Antibody swaps against a bacterial DUF2249 domain-containing protein

The target, a DUF2249 domain-containing protein: MALRWVESMNEIQLDNRGLHPPEPMIRILEALDNMNGPGKLTAIMERQPRFLFPELETRGLRYTCEPNGEGYLLTVERDA

The starting antibody Fv, with heavy (HC) and light (LC) chains each numbered sequentially: VH: EVQLVQSGAEVKKPGASVKVSCKASGYSILIGFIHWVRQAPGQGLEWMGRIDARSGTANYAQKFQGRVTMTRDTSISTAYMELSRLRSDDTAVYYCARYQFWYWGQGTLVTVSS VL: QSVLTQPPSVSEAPRQRVTISCSGSSSNFGSLDVHWYQQLPGKAPKLLIYYNNERPAGVSDRFSGSKSGTSASLAISGLQSEDEADYYCAAGDSSFKHLVFGGGTKLTVL

The two are predicted to dock like this:
């Protein structure tokens, strides 16, 4: 199993501040769809993306959404 | 800027099948969930199911289980809903919607009459 | 299965305020987020209010939403003839398997 090779190639960082819903969700979903294989997405958010969570859960992705300054930091991970 | 364009109206006999298409336009290919909702004349909105565009996995409302099939073709950014063994009470406008119902297609009237 | 109850119709005079109610069983309604859709005649539904009281960009502040533990309400102030439409509440939690629509309310502006 070549987990190291695939995992090290996928890291995405998004800054969704200043965007209005649903644009942050769309950008995150598009980035995740283009992430072929294991990887990690982080996104700076102004609010919790509650519409997004069901889609992440249905896709079996691990995520956290923690307060960060005046907003939130979303982390989404796809395991090997 | 996100548009969902559906196929045109159809007239069907009872017992037939209908397949409605829903094409996404803009930069994005078909991503996320595409939901299907119908509305009989003078009636409310009824959720039929959804498909995950990436995996092709679909989930259906229990009422339609066994009669509905939802598919997609990512190469042309198009989702499909097929309803079989049509009966008169399937006469409705059928809508696709994406991004948790933020955007809707224009609707497709399906008329089932003998 | 969850049922959302709305009055079938409401009416009110121009420039007045109207409210449209949406209620479900108290056992699970309190944990649900309520959304509202406007459907103009012959058109697809349009998202009007999400997460009980939030407005999408481009939606007038004449539209407002609220929710208590037993019901949700859509309020429309400064009624205009262009507000004549069907209005639907919808509810769901983080599991979209529970997203359902109310029966709809026809608003008439007299």
């Amino acid at each position: 199993m070549a987990l190291r090779w695939v995992e090290s190639m996928n890291e995405i960082q998004l800054d969704n501040r200043g965007l209005h819903p649903p644009e942050p969700m769309i950008r995150i979903l598009e980035a995740l769809d283009n992430m072929n294989g294991p990887g990690k997405l982080t996104a700076i958010m102004e609010r919790q993306p509650r519409f997004l969570f069901p889609e992440l859960e249905t896709r079996g992705l691990r995520y956290t959404c923690e307060p960060n300054g005046e907003g939130y930091l979303l982390t989404v991970e796809r395991d090997a | 800027e996100v548009q969902l364009v559906q196929s045109g109206a159809e007239v069907k006999k009872p017992g037939a099948s209908v397949k409605v298409s829903c094409k996404a336009s803009g930069y994005s290919i078909l991503i996320g969930f595409i939901h299907w909702v119908r509305q009989a004349p003078g009636q409310g909105l009824e959720w039929m199911g959804r498909i995950d565009a990436r995996s092709g996995t679909a989930n259906y409302a229990q009422k339609f289980q066994g009669r509905v099939t939802m598919t997609r073709d990512t190469s042309i950014s198009t989702a499909y809903m097929e309803l079989s063994r049509l009966r008169s009470d399937d006469t409705a406008v059928y809508y696709c919607a994406r991004y948790q119902f933020w955007y809707w297609g224009q609707g497709t009237l399906v008329t089932v009459s003998s | 299965q969850s049922v959302l109850t709305q009055p079938p119709s409401v009416s009110e005079a121009p420039r007045q305020r109207v409210t449209i109610s949406c209620s479900g069983s108290s056992s699970n309604f309190g944990s649900l987020d309520v959304h509202w859709y406007q459907q103009l005649p012959g058109k697809a539904p349009k998202l009007l209010i999400y997460y009980n009281n939030e407005r999408p960009a481009g939606v007038s502040d004449r539209f407002s939403g609220s929710k208590s533990g037993t019901s949700a309400s859509l309020a429309i102030s400064g009624l205009q003839s262009e507000d004549e439409a069907d209005y639907y509440c919808a509810a769901g939690d983080s599991s979209f398997k529970h997203l359902v629509f109310g029966g709809g309310t026809k608003l008439t502006v007299l």

All structures and binding outcomes here are computed, and none has been checked by experiment.

1. What comes of tryptophan in place of LC His35, which rests against the target's Phe51? The swap is expected to enhance affinity and enters the parent sequence. Tryptophan keeps that contact, and its broader ring probably suits the phenylalanine better. The pose also shifts: LC Ser31 and Phe96 reach target Arg50, while LC Tyr51 leaves it.

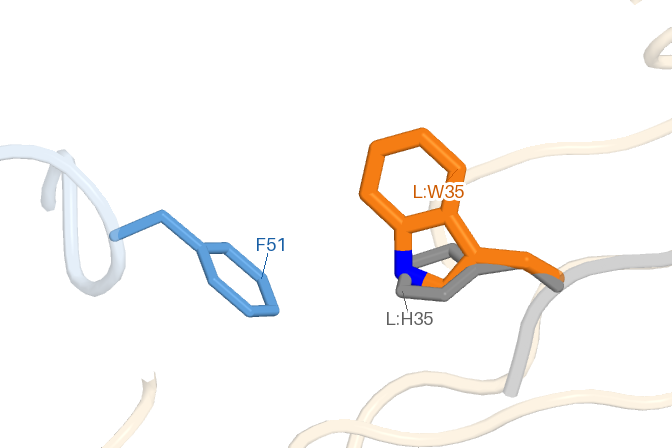
Tryptophan (orange) in place of LC His35 (gray) beside target Phe51 (blue), with the old binder laid onto the new pose. The close-ups each come from a single predicted structure, whose polar contacts are dashed; the text counts only contacts that most of the models share.

2. How does the design fare with tryptophan in place of HC Leu30, tyrosine in place of LC Ser31, glutamine in place of LC Leu32 and leucine in place of LC Phe96? The first two old residues make backbone hydrogen bonds to target Arg59 and Arg50 respectively, the third grazes Arg50, and the fourth lies against Arg50 and Phe51. The set is expected to reduce affinity greatly and is dropped. No reliable pose emerges, and no single swap can be blamed.

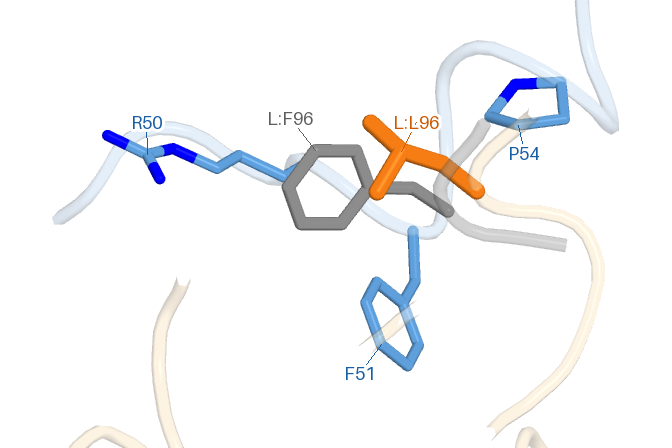
Leucine in place of LC Phe96, with target Arg50, Phe51 and Pro54.

3. What about arginine in place of HC Tyr99, whose ring sits against target Pro22, Met25 and Ile26? A steep reduction in affinity is expected, so the parent sequence stands. The complex cannot be modelled with confidence. These target residues are nonpolar, and burying a positive charge among them is probably costly.

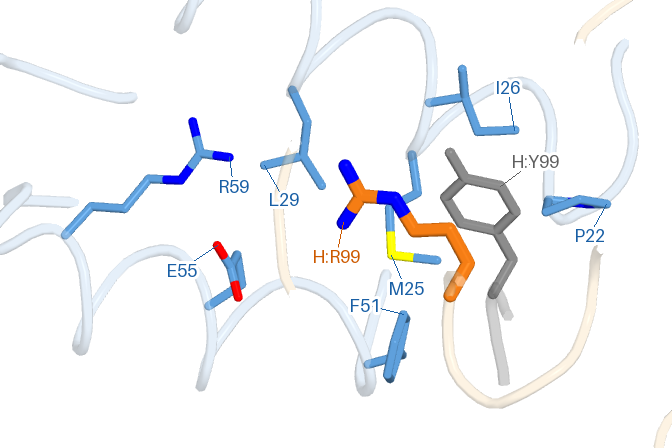
Arginine in place of HC Tyr99, near target Pro22, Met25 and Ile26.

4. What follows from tryptophan in place of HC Tyr27, lysine in place of HC Ile31, histidine in place of LC Tyr51 and leucine in place of LC Phe96? HC Tyr27 hydrogen-bonds to target Glu23 and touches Ile26, while HC Ile31 meets target Ile26, Leu29 and Glu30. LC Tyr51 covers target Pro21 and Arg47, and LC Phe96 covers Arg50 and Phe51. The combination is expected to reduce affinity sharply and is discarded, with no dependable pose. Lysine may be a poor fit beside nonpolar residues, though any of the swaps could be responsible.

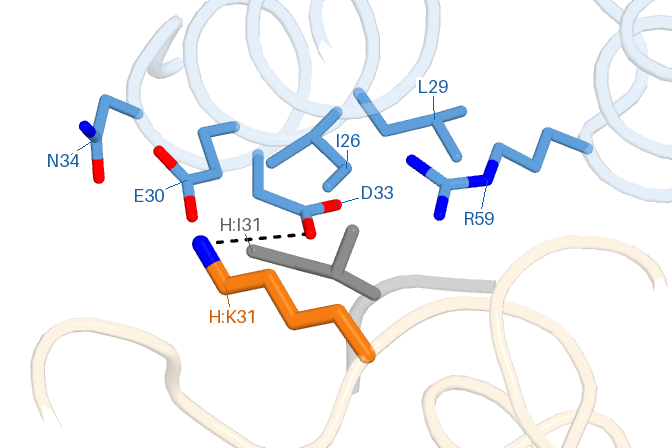
Lysine in place of HC Ile31, near target Ile26, Leu29 and Glu30.

5. What happens with arginine in place of HC Tyr103, which touches target Pro22, and leucine in place of LC Phe96, the neighbor of target Arg50 and Phe51? This pair is expected to reduce affinity greatly and is not kept. The pose is again uncertain. Losing a ring against proline could explain it, but so could the leucine, which has so far appeared only alongside other swaps.

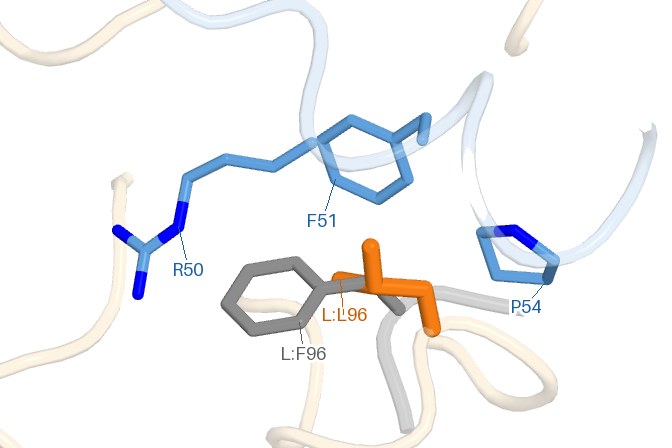
Leucine in place of LC Phe96 near target Arg50, Phe51 and Pro54, with the variant laid onto the earlier pose.

6. What is the effect of arginine in place of HC Tyr27 and tyrosine in place of HC Leu30? The old tyrosine contacts target Glu23 and Ile26, and the leucine's backbone bonds to target Arg59. Together they are expected to reduce affinity, and the parent sequence stays. The arginine forms salt bridges with target Glu23 and Glu30, but HC Tyr30 loses the backbone bond and only brushes target Asp33 and Arg59. Salt bridges often gain little over contact with water, and may not repay that loss.

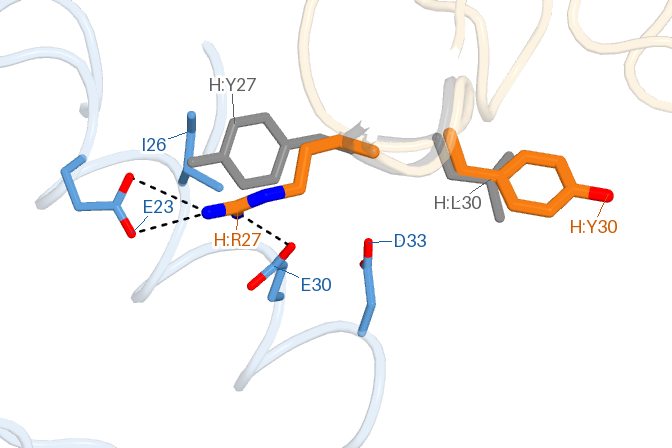
Arginine in place of HC Tyr27 and tyrosine in place of HC Leu30, with target Glu23, Ile26, Glu30 and Asp33.

7. And tryptophan in place of LC Ser95, which just reaches target Pro54? Expected affinity is much reduced, and the swap is set aside. The ring settles against target Pro54 and Glu57, yet HC Tyr27 loses target Glu23 and Ile26, and LC Ser31 loses its bond to target Arg50. The added bulk seems to lever the antibody away from its other contacts.

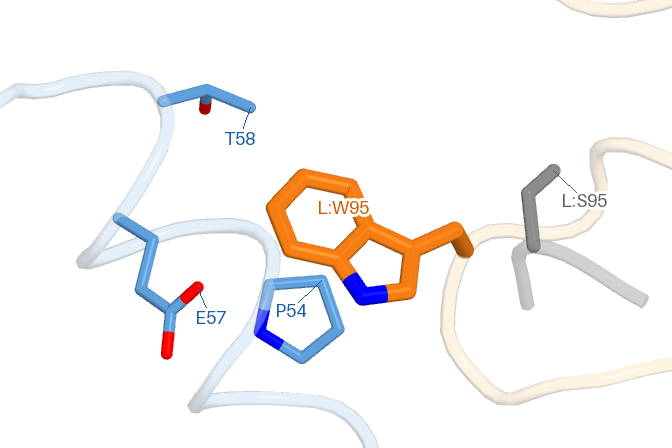
Tryptophan in place of LC Ser95 near target Pro54 and Glu57, with the old binder laid onto the new pose.

8. What results from glutamate in place of HC Gly32 and tyrosine in place of HC Phe33? The glycine skims target Leu29, Glu55 and Arg59, and the phenylalanine rests against Glu55 and Thr58. The pair is expected to reduce affinity heavily and is left out. No trustworthy pose is found. Glutamate may crowd the site and repel target Glu55, although the tyrosine could also contribute.

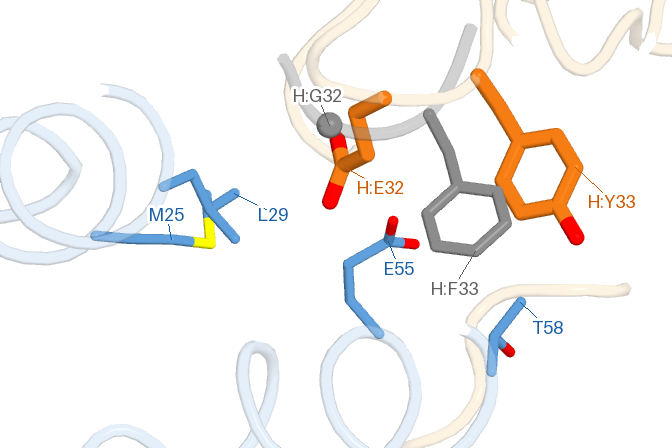
Glutamate in place of HC Gly32 and tyrosine in place of HC Phe33, with target Leu29, Glu55 and Thr58.

9. How do phenylalanine in place of HC Tyr99 and tyrosine in place of HC Trp102 perform? The old rings touch target Pro22, Met25 and Ile26, and Pro21 and Pro22, respectively. These swaps are expected to enhance affinity, and both join the parent sequence. The new rings keep those partners except Met25. LC Glu54 gains a salt bridge to target Arg47, and HC Tyr27 trades target Glu23 for Glu30. Shedding a hydroxyl may suit the nonpolar patch, though neither swap is tested alone.

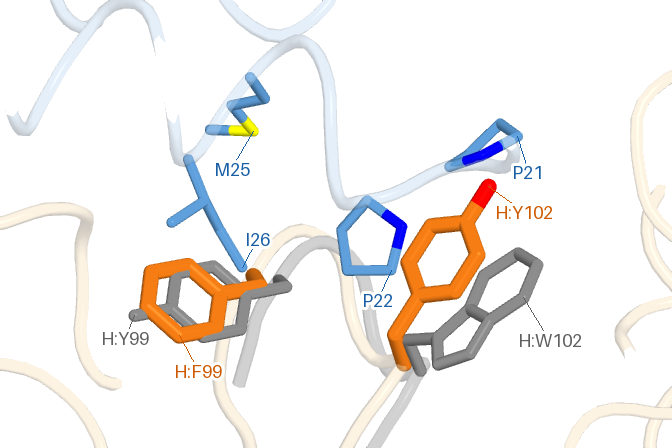
Phenylalanine in place of HC Tyr99 and tyrosine in place of HC Trp102, with target Pro21, Pro22, Met25 and Ile26.

10. What about glutamine in place of HC Gly32, lightly touching target Leu29, Glu55 and Arg59, with glycine in place of LC Lys97, which leans on target Pro54? A large reduction in affinity is expected, and neither is retained. Glutamine reaches target Met25 and Leu29 and hydrogen-bonds to Glu55, but LC Ser31 and Phe96 come away from target Arg50, and LC Phe96 from target Phe51 too. A side chain at HC 32 may tilt the binder, or glycine may loosen the LC loop.

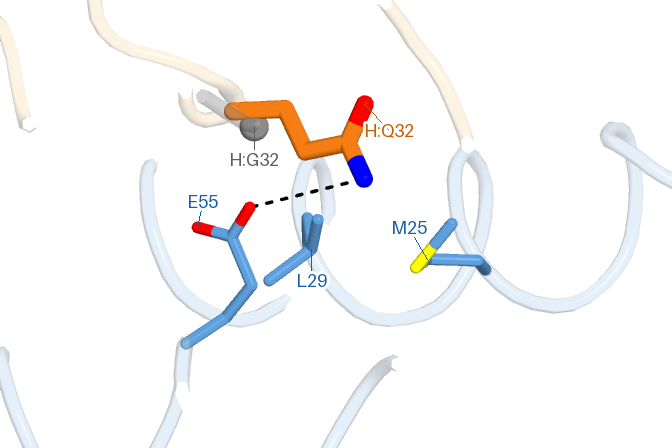
Glutamine in place of HC Gly32, with target Met25, Leu29 and Glu55.

11. What comes of aspartate in place of LC Asn53, which has no stable target contact, and glutamine in place of LC Lys97, beside target Pro54? The pair is expected to enhance affinity and is carried forward. The aspartate makes no lasting contact and the glutamine only grazes target Pro54, which HC Phe33 now touches. Contacts explain little here, but a more negative LC may suit target Arg47 and Arg50.

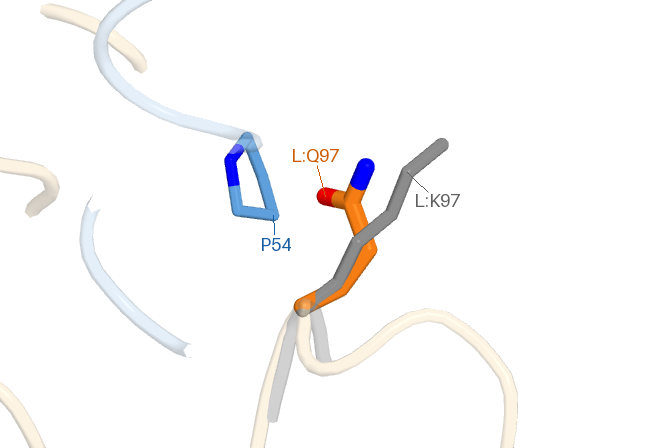
Glutamine in place of LC Lys97, beside target Pro54.

12. What happens with tyrosine in place of HC Phe33, tryptophan in place of LC Tyr50, isoleucine in place of LC Glu54 and asparagine in place of LC Ser95? HC Phe33 covers target Pro54, Glu55 and Thr58, with a backbone bond to Glu55. LC Tyr50 hydrogen-bonds to target His20 and touches Pro21, LC Glu54 pairs with target Arg47, and LC Ser95 skims target Pro54. The set is expected to reduce affinity markedly and is dropped. Those hydrogen bonds and the salt bridge vanish, and HC Tyr102 and Tyr103 lose target Pro21 and Pro22 respectively. New nonpolar contacts from the tryptophan and isoleucine apparently cannot compensate.

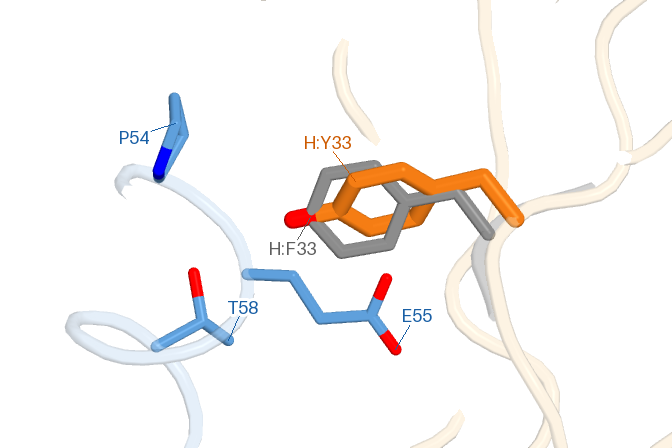
Tyrosine in place of HC Phe33, with target Pro54, Glu55 and Thr58.

13. What about glutamine in place of HC Thr57 and aspartate in place of LC Ser31, neither now in steady contact with the target? Affinity is expected to stay about level, and the parent sequence is unchanged. Glutamine reaches target Thr58 and aspartate makes a backbone bond to target Arg50, but these contacts seem to add little.

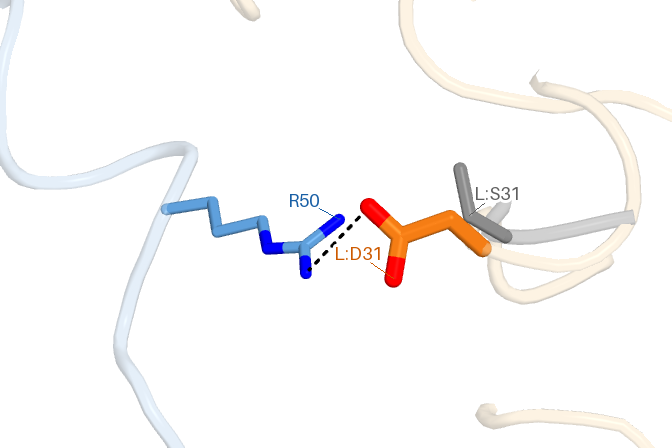
Aspartate in place of LC Ser31, beside target Arg50.

14. What follows from lysine in place of HC Ser28, threonine in place of HC Leu30, leucine in place of HC Arg50 and aspartate in place of LC Phe96? HC Ser28 and Arg50 graze target Asp33 and Thr58 respectively, HC Leu30 has its backbone bond to target Arg59, and LC Phe96 meets target Arg50 and Phe51. Enhanced affinity is expected, and all enter the parent sequence. Threonine keeps the bond, lysine brushes target Asn34, and leucine has no steady contact. Aspartate retains target Arg50 and Phe51, and its charge may complement the arginine, though the credit cannot be divided.

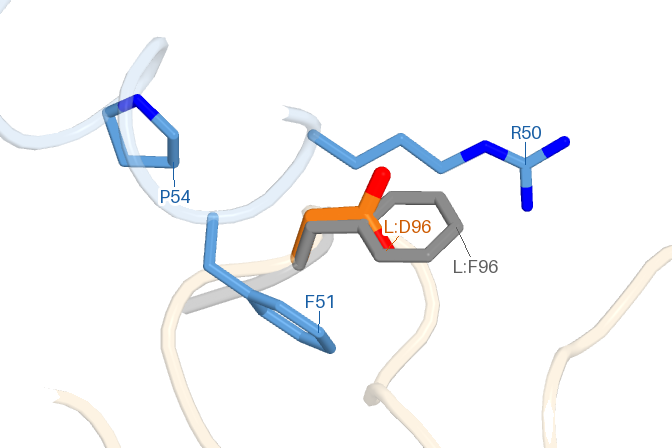
Aspartate in place of LC Phe96, with target Arg50, Phe51 and Pro54.

15. How does leucine in place of HC Ile31, against target Leu29 and Glu30, combine with aspartate in place of LC Ser31, whose backbone again bonds to target Arg50? No real change in affinity is expected, and neither is adopted. Leucine keeps the same partners, as befits a similar side chain, while the bond to target Arg50 lapses at little apparent cost.

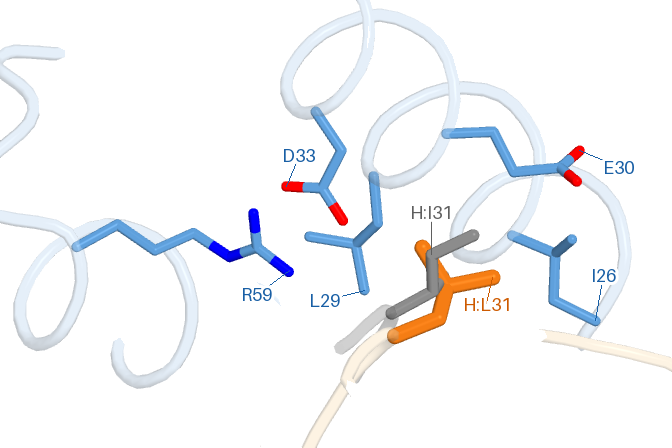
Leucine in place of HC Ile31, near target Leu29 and Glu30.

16. What results from aspartate in place of LC Ser31, bonded to target Arg50, and arginine in place of LC Asp96, against target Arg50 and Phe51? This is expected to reduce affinity, so the parent sequence holds. LC Asp31 makes no steady contact, and the arginine turns to target Phe53 and Pro54, forming a salt bridge with Glu57. Since LC Asp31 is tolerated in other pairings, the arginine is the likelier cause, perhaps repelled by target Arg50.

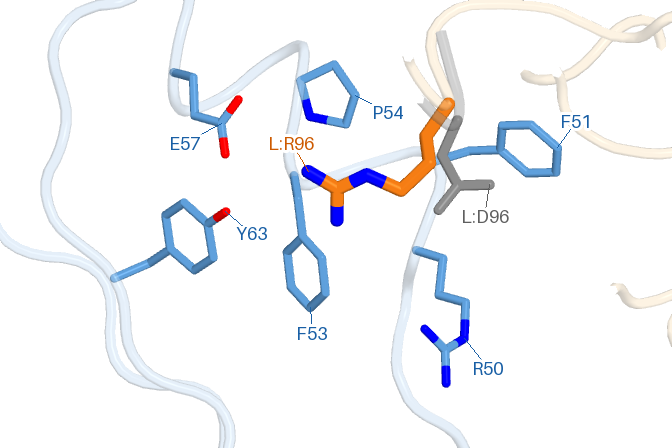
Arginine in place of LC Asp96, with target Arg50, Phe51, Phe53, Pro54 and Glu57.

17. And leucine in place of HC Ile31, beside target Leu29 and Glu30, with glutamine in place of HC Thr57, which has no stable contact? Expected affinity hardly moves, and the swaps are not kept. Leucine preserves its contacts and glutamine gains none, while LC Asp96 slips off target Phe51. Both positions seem tolerant of these swaps.

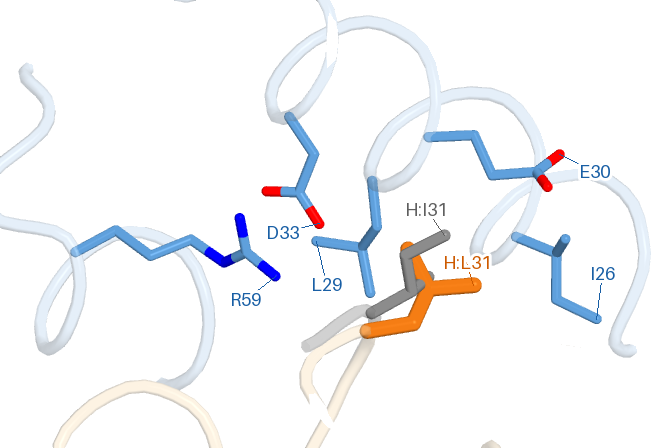
Leucine in place of HC Ile31, with target Ile26, Leu29 and Glu30.

The best design comes from trial 14 and is predicted to bind far better than the start, with a confidently modelled interface. It carries HC Lys28, Thr30, Leu50, Phe99 and Tyr102, and LC Trp35, Asp53, Asp96 and Gln97.

Its sequence: VH: EVQLVQSGAEVKKPGASVKVSCKASGYKITIGFIHWVRQAPGQGLEWMGLIDARSGTANYAQKFQGRVTMTRDTSISTAYMELSRLRSDDTAVYYCARFQFYYWGQGTLVTVSS VL: QSVLTQPPSVSEAPRQRVTISCSGSSSNFGSLDVWWYQQLPGKAPKLLIYYNDERPAGVSDRFSGSKSGTSASLAISGLQSEDEADYYCAAGDSSDQHLVFGGGTKLTVL

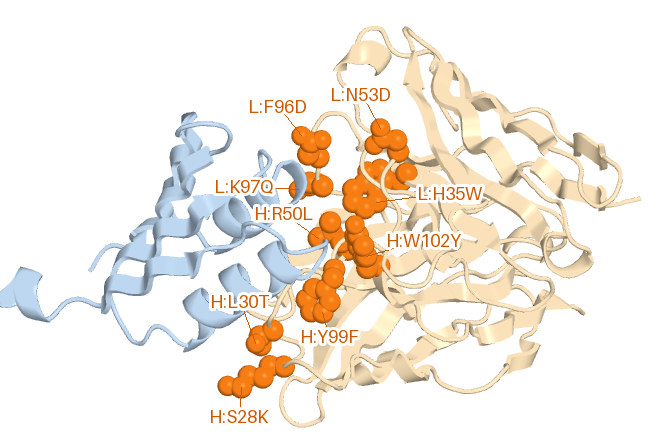
The final complex, with the target pale blue, the binder pale orange and side chains that differ from the start as orange spheres.

What does this target want from a binder? The predictions favor aromatic rings at HC 99, 102 and 103 over target Pro21, Pro22 and Ile26, and tryptophan at LC 35 against target Phe51. They favor isoleucine or leucine at HC 31 beside target Leu29, and keeping HC Gly32 and Phe33 near target Glu55. The best design also has polar anchors: the HC 30 backbone to target Arg59, HC Arg54 to target Asp33, and LC Tyr50 to target His20. Acidic residues at LC 54 and 96 face target Arg47 and Arg50.

The clearest things to avoid are arginine at HC 99 and tryptophan at LC 95. Side chains at HC 32, tyrosine at HC 33, and leucine or arginine at LC 96 also fare poorly in the predictions, though only in combination with other swaps. A new contact is seldom favored when it displaces established ones.